Swapping side chains in a minibinder against a laminin IV type A domain

The target is the laminin IV type A domain of mouse basement membrane-specific heparan sulfate proteoglycan core protein.

Target sequence: DQIRLSFDQPNDFKGVNVTMPSQPGVPPLSSTQLQIDPALQEFQLVDLSRRFLVHDAFWALPKQFLGNKVDSYGGFLRYKVRYELARGMLEPVQKPDVILVGAGYRLHSRGHTPTHPGTLNQRQVQLSEEHWVHESGRPVQRAEMLQALASLEAVLLQTVYNTKMASVGLSDIVMDTTVTHTTIHGRAHSVEE

Starting binder sequence: SNESNVLSDKELEEGFERQVRATLRLAKKKGIKISEKKLRDVIRERLGSPDIIRYVFREEAKEKGKTSKEMLDEFVDKIENDEDTLEDVIEEVQ

The two are predicted to dock like this:
């Protein structure tokens, strides 16, 4: 089973926000920079080079991805991104691909799924403790991972990967649910509901 | 860095003024006349509010074990040397 947001239905765009994790009441982008492209089924951030300091912005996923997600343990969170670079001096943004907030923990995904500009990229992370670290950098224990998943308050996806991006599009967000014994770390399969 | 390491209004203004001067110098080098008043408006809009600036550099300072002032200075140094970005600013002012 899976929770999916594919942006192919009316109202699929509702509830996806852009926020800064430490300042959720301060919008990092203007409303005109948030756009929907029905043909590509994407939620897009545009004109990013117009702002110098947007690299701490994250997409915040809507409520169907929040709450009790213990059944997603050992499964994957997957999503697609497409982006264009702006001209200028490019530097990587040092933010995690994904942040999970729950049960008083802030967990950062380990490493980065490689991406390339101008193409549709698949990003993913497995929802088990070895693929995460606490915000402090300390290792995540299984109990802490399960506690965070049991009470998810936010799932945040990185928006800006280089200091000079022109645009980025988010599509096809999928979270595995009801994960079976055969799906952890090996030849993983999710059981769809 | 730590939570008490907050950029002052004066530090923010000094960083802003450096960017204005770098842009005016590039415009002069290219023989382009631009309004300084409009340039200031464009740069302020691109930077965002002082609260956003303070937040970003405080968080970067924590990540890199530096002060917010060091992070601001590094940022301004990079902008001053990024001719493509300064050209984009000049075009927006025109």
């Amino acid at each position: 089973d899976q929770i999916r947001l594919s942006f192919d239905q009316p109202n699929d765009f509702k509830g996806v926000n852009v926020t800064m994790p430490s300042q959720p009441g301060v919008p990092p982008l203007s409303s005109t920079q948030l756009q929907i492209d029905p043909a590509l089924q994407e939620f897009q951030l545009v004109d990013l080079s117009r702002r110098f300091l947007v690299h701490d912005a994250f997409w915040a996923l809507p409520k169907q991805f929040l709450g009790n997600k213990v059944d997603s343990y050992g499964g994957f969170l997957r999503y697609k991104v497409r982006y264009e670079l702006a001209r200028g001096m490019l530097e990587p943004v040092q933010k995690p691909d994904v942040i999970l907030v729950g049960a008083g923990y802030r967990l950062h995904s380990r490493g980065h799924t490689p991406t390339h500009p101008g193409t549709l990229n698949q990003r993913q992370v497995q929802l088990s403790e070895e693929h995460w670290v606490h915000e402090s950098g300390r290792p995540v224990q299984r109990a802490e991972m399960l506690q965070a998943l049991a009470s998810l308050e936010a799932v945040l996806l990185q928006t800006v990967y280089n200091t000079k991006m022109a645009s980025v599009g988010l599509s096809d967000i999928v979270m595995d649910t009801t994960v079976t014994h055969t799906t952890i770390h090996g030849r993983a399969h999710s059981v769809e509901e | 860095s730590n939570e008490s390491n907050v950029l002052s209004d004066k530090e923010l203004e000094e960083g802003f003024e450096r960017q204005v001067r770098a842009t005016l110098r590039l415009a002069k080098k290219k023989g382009i006349k631009i309004s300084e008043k409009k340039l200031r408006d464009v740069i302020r809009e691109r930077l965002g509010s002082p609260d956003i600036i303070r937040y970003v550099f405080r968080e970067e300072a924590k990540e890199k074990g530096k002060t917010s002032k060091e992070m601001l200075d590094e940022f301004v140094d990079k902008i001053e040397n990024d001719e493509d970005t300064l050209e984009d600013v000049i075009e927006e002012v025109q």

However plausible, the structures and binding effects described here are computed predictions, not measurements.

How does binding shift, if at all, when the starting binder takes R46M and I52Y? It is predicted to shift upward. In helix 2, methionine gives up arginine's hydrogen bond to the target's S49 backbone, still lies against R50 and F52, and gains a bond from its own backbone to R51. In helix 3, tyrosine trades isoleucine's contact with target V26 for M20 and L53, hydrogen-bonding to the L53 backbone. Either that bond or the removal of positive charge beside two target arginines could help. This design becomes the parent sequence.

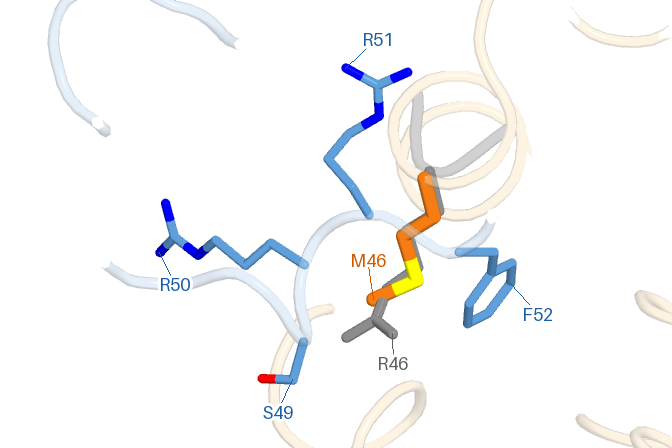
R46M beside target S49, R50, R51 and F52, with the old side chain gray, the new one orange and target residues blue. Only one of the repeated predictions is pictured each time, with dashes for its possible hydrogen bonds; the text follows the consensus of the predictions, so the two can differ.

Does Y52N strengthen or weaken the complex? It does neither appreciably, in the prediction. Asparagine loses the ring's packing against target L53 but keeps the M20 contact and the bond to the L53 backbone, suggesting that the ring is dispensable. The parent sequence keeps tyrosine.

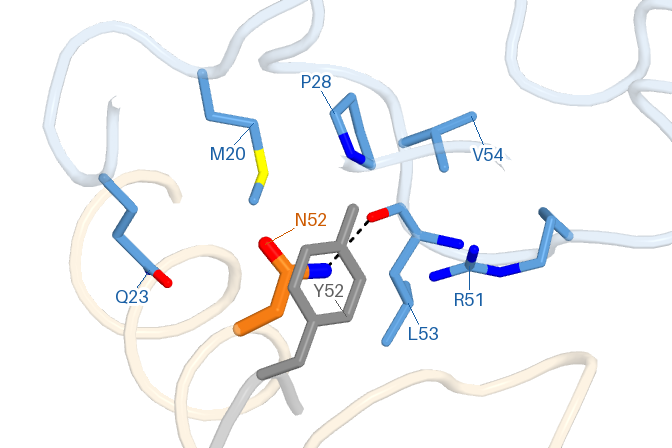
Y52N with nearby target residues, including M20 and L53.

What is the best estimate for V56L with D88Y: is binding strengthened, weakened or preserved? Weakened, by this estimate. Leucine touches target L53 as valine does, although the binder's I53 loses that contact. In helix 5, tyrosine abandons aspartate's salt bridge to target R87 and reaches S49 and R50 instead. The lost charge pair or crowding around L53 may be responsible, and neither swap is kept.

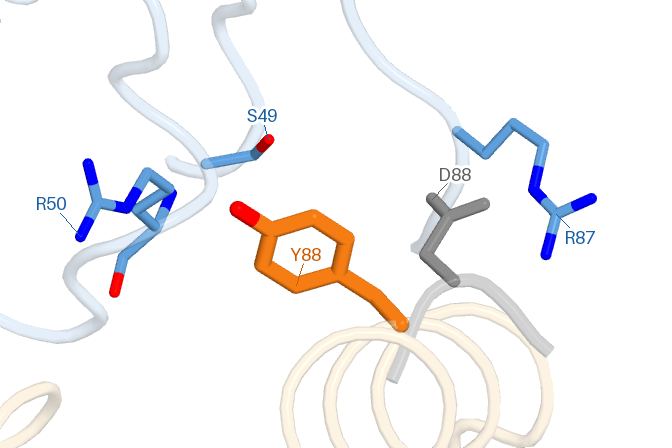
D88Y with target S49, R50 and R87.

True or false: Y52Q with K78H would boost affinity? False; predicted affinity stays about level. Glutamine, like asparagine, retains the contact with target M20 and the bond to the L53 backbone. In helix 4, histidine replaces lysine's salt bridge to target E91 with hydrogen bonds to E91 and the M89 backbone, perhaps an even exchange. The parent sequence is unchanged.

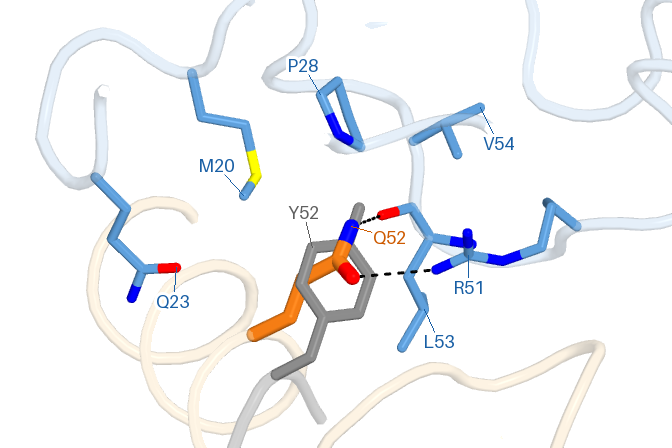
Y52Q among target residues including M20, R51 and L53.

Which way, if any, does binding move with I53V and E60D? Computed binding moves sharply upward. Valine preserves isoleucine's contact with target L53. Aspartate, one carbon shorter than glutamate, keeps the hydrogen bond to target H55 and now also rests against it. Elsewhere, binder E63 gains packing with target K95, and binder I79 with target F52. Helix 3 may seat more snugly with the shorter side chains, though neither swap is tested alone. Both enter the parent sequence.

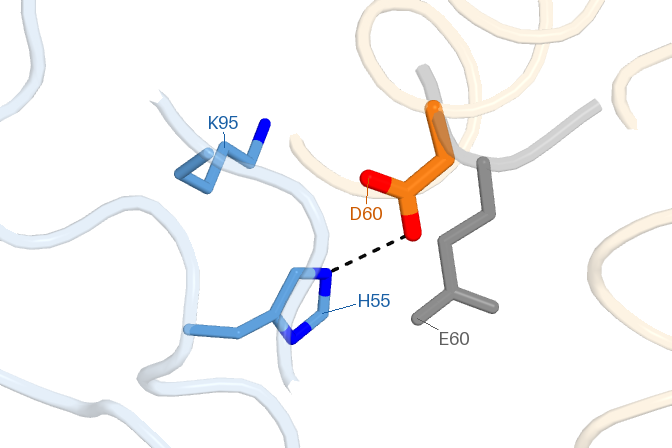
E60D with target H55 and K95.

Do F75V and V89I strengthen or weaken the complex? They are predicted to weaken it greatly. In the parent sequence, F75 lies against target F52 and L53, while binder V89 only grazes F52. The new design cannot be placed reliably on the target, so its contacts are unknown. Removing a large ring from this hydrophobic cluster is a plausible cause, but V89I may contribute. Both swaps are dropped.

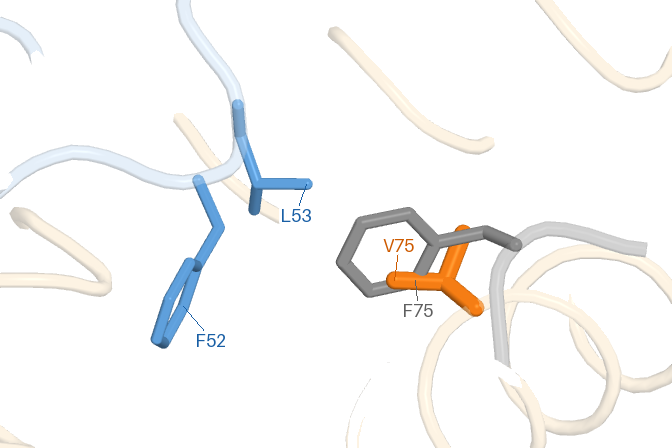
F75V with target F52 and L53.

Would you expect F57L to strengthen, weaken or preserve binding? It probably weakens it, by this estimate. The binder's phenylalanine sits against target L53, which the smaller leucine hardly reaches. Thinner coverage of that hydrophobic side chain could outweigh the contacts gained elsewhere. The parent sequence retains F57.

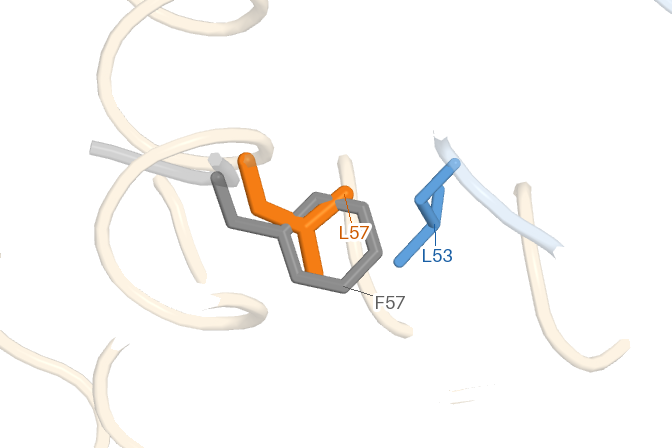
F57L beside target L53.

True or false: K62H with E92V would raise affinity? False; predicted affinity falls steeply. Binder position 62 makes no lasting contact with the target as either residue, whereas valine at 92 removes a salt bridge to target R50. That loss may matter, but binder E45 picks up a bridge to R50 and other contacts rearrange, so the explanation is incomplete. Neither swap is carried forward.

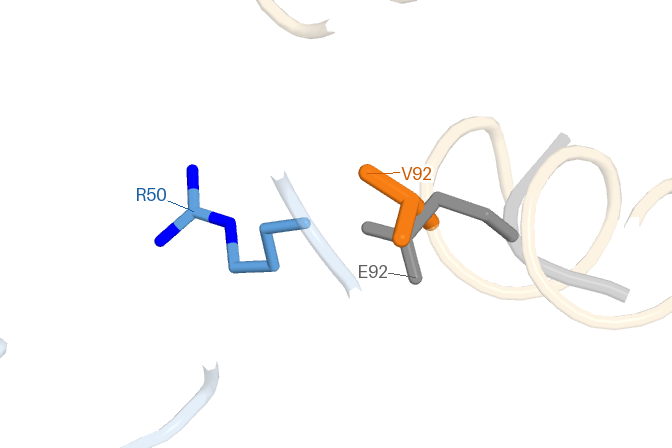
E92V beside target R50.

How does binding respond, if at all, to M46Q with E92D? It shifts far downward in the prediction. Glutamine maintains the backbone hydrogen bonds with target R51 and F52 but loses methionine's packing against R50. Aspartate still forms the salt bridge to R50, so that charge pair is not enough to protect this design. A polar amide may suit the site less than methionine, or the shorter acid may pair less comfortably. The parent sequence stands.

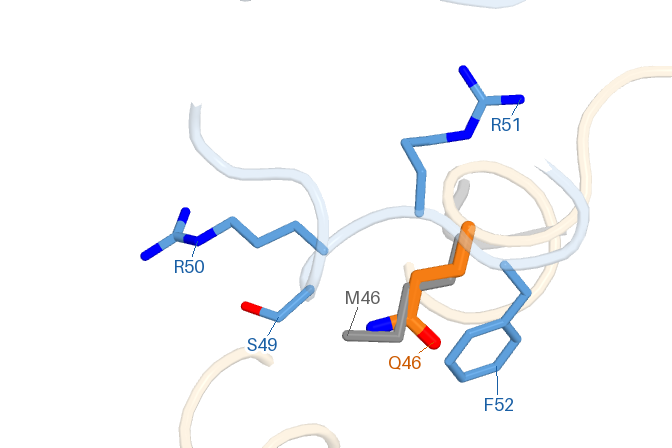
M46Q with target S49, R50, R51 and F52.

Does Y55A make the complex stronger or weaker? Slightly stronger, as modelled. Tyrosine touches target M20, S22 and Q23 and hydrogen-bonds to D56 and the S22 backbone, while alanine touches only Q23. The contacts do not explain the gain, though fitting a bulky polar ring here may cost as much as it returns. A55 joins the parent sequence.

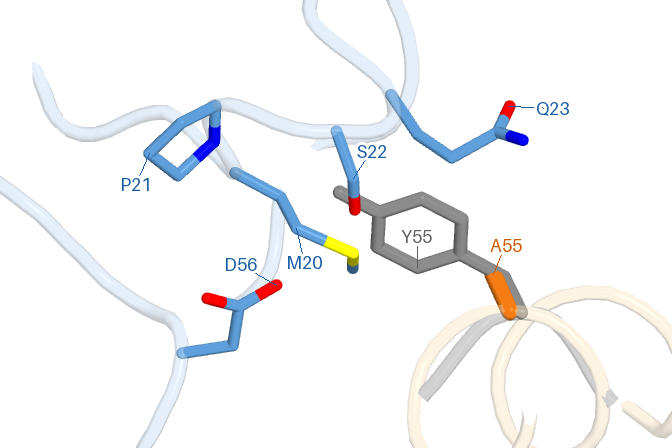
Y55A among target residues including M20, S22, Q23 and D56.

Are V53I and E59Q likely to strengthen, weaken or preserve binding? They roughly preserve it, by this estimate. Isoleucine meets target L53 just as valine does, and glutamine takes over glutamate's contact with target S22. Restoring isoleucine at little apparent cost hints that E60D matters more in the earlier pair, although E59Q clouds the comparison. Neither swap is adopted.

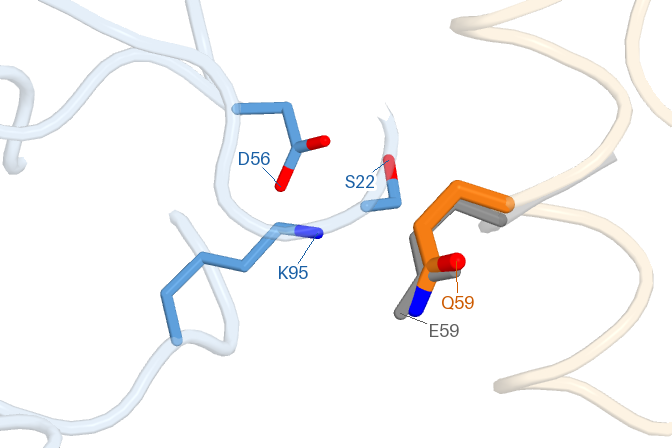
E59Q with target S22, D56 and K95.

True or false: L47M with A55Y would improve affinity? False; computed affinity drops a long way. Methionine extends leucine's contact with target F52 to L53, and tyrosine again bonds to target S22 and D56. Meanwhile, the backbone of binder M46 loses its bond to target R51. Since tyrosine versus alanine alone makes only a slight difference, L47M or the combination is the likelier cause. The parent sequence keeps L47 and A55.

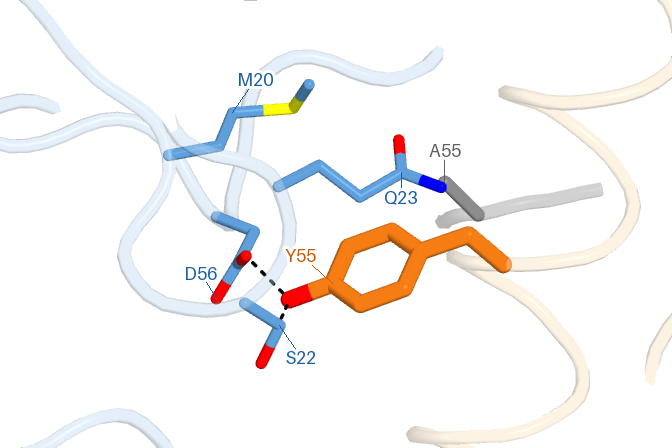
A55Y with target M20, S22, Q23 and D56.

What shift in binding, if any, follows Y52E with T67S? A large downward shift is predicted. Glutamate forms a salt bridge with target R51 but gives up tyrosine's contacts with M20, P28 and L53, including the backbone bond. Unlike tyrosine, asparagine and glutamine, a charged glutamate side chain cannot donate a hydrogen bond, which may explain the difference. Binder loop position 67 has no persistent target contact either way, though an indirect effect is possible. Both swaps are discarded.

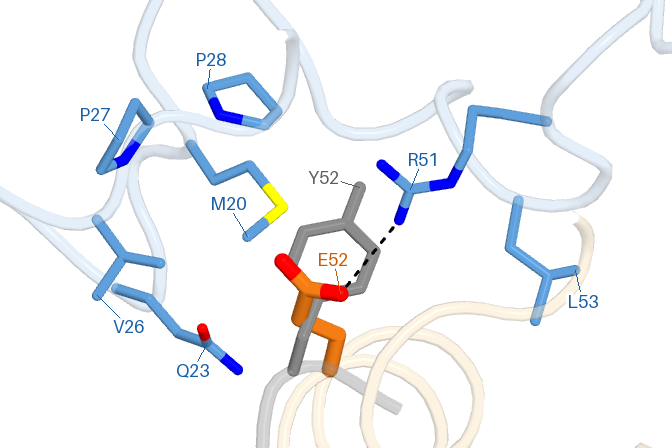
Y52E among target residues including M20, P28, R51 and L53.

Does T85K strengthen or weaken the complex? It weakens it, according to the prediction. Threonine hydrogen-bonds to target K164, whereas lysine turns to the target's S49 backbone and F52. Losing that bond and adding positive charge near target K164 and R87 may both be costly. Binder E59 also ends up near the like-charged target E135. The parent sequence keeps T85.

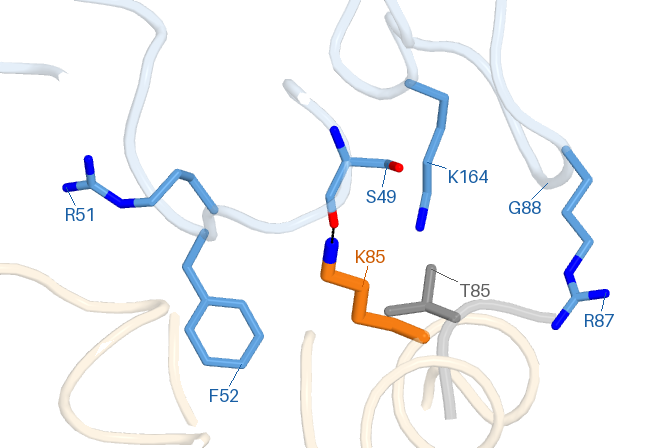
T85K among target residues including S49, F52, R87 and K164.

What would you estimate for E63D with K78H: stronger, weaker or similar binding? Similar, by this estimate. Aspartate keeps the salt bridge to target K95 without glutamate's packing. Histidine again gives up the bridge to target E91 and bonds to the M89 backbone. Both positions seem to tolerate another polar partner, and the parent sequence stays as it is.

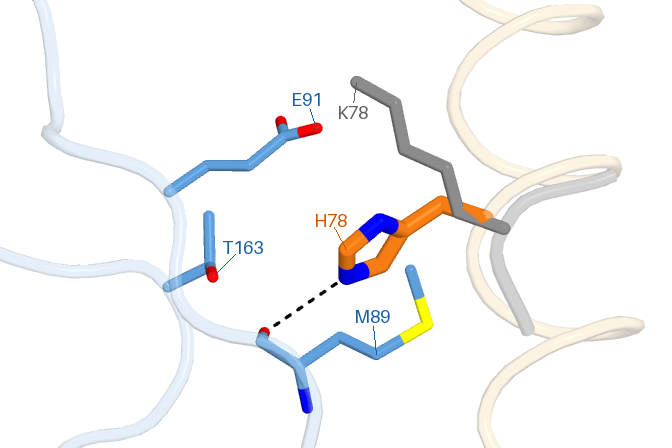
K78H with target M89, E91 and T163.

The best design overall carries R46M, I52Y, I53V, Y55A and E60D, and is predicted to bind far better than the starting binder.

Final binder sequence: SNESNVLSDKELEEGFERQVRATLRLAKKKGIKISEKKLRDVIREMLGSPDYVRAVFREDAKEKGKTSKEMLDEFVDKIENDEDTLEDVIEEVQ

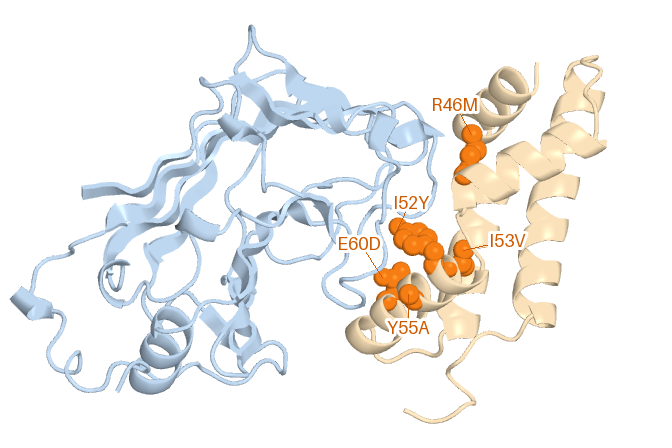
The whole final complex, with the target pale blue, the binder pale orange and side chains that differ from the start as orange spheres.

The predictions favor a binder that surrounds the target's F52 and L53 with hydrophobic side chains, here M46, L47, V53, V56, F57, F75, I79 and V89. Phenylalanine appears preferable at binder position 75 and probably at 57. Position 52 seems to want a neutral hydrogen-bond donor that reaches the target's L53 backbone, while alanine suffices at 55.

Around that center, the favored design pairs binder D60 with target H55, binder T85 with target K164, and acids at 63, 88 and 92 with target K95, R87 and R50, respectively. Position 78 accepts lysine or histidine. The predictions argue against lysine at 85. They also caution against glutamine at 46, methionine at 47, glutamate at 52, leucine at 56, valine at 75, tyrosine at 88, and valine or aspartate at 92, although each of these is tested only alongside another swap.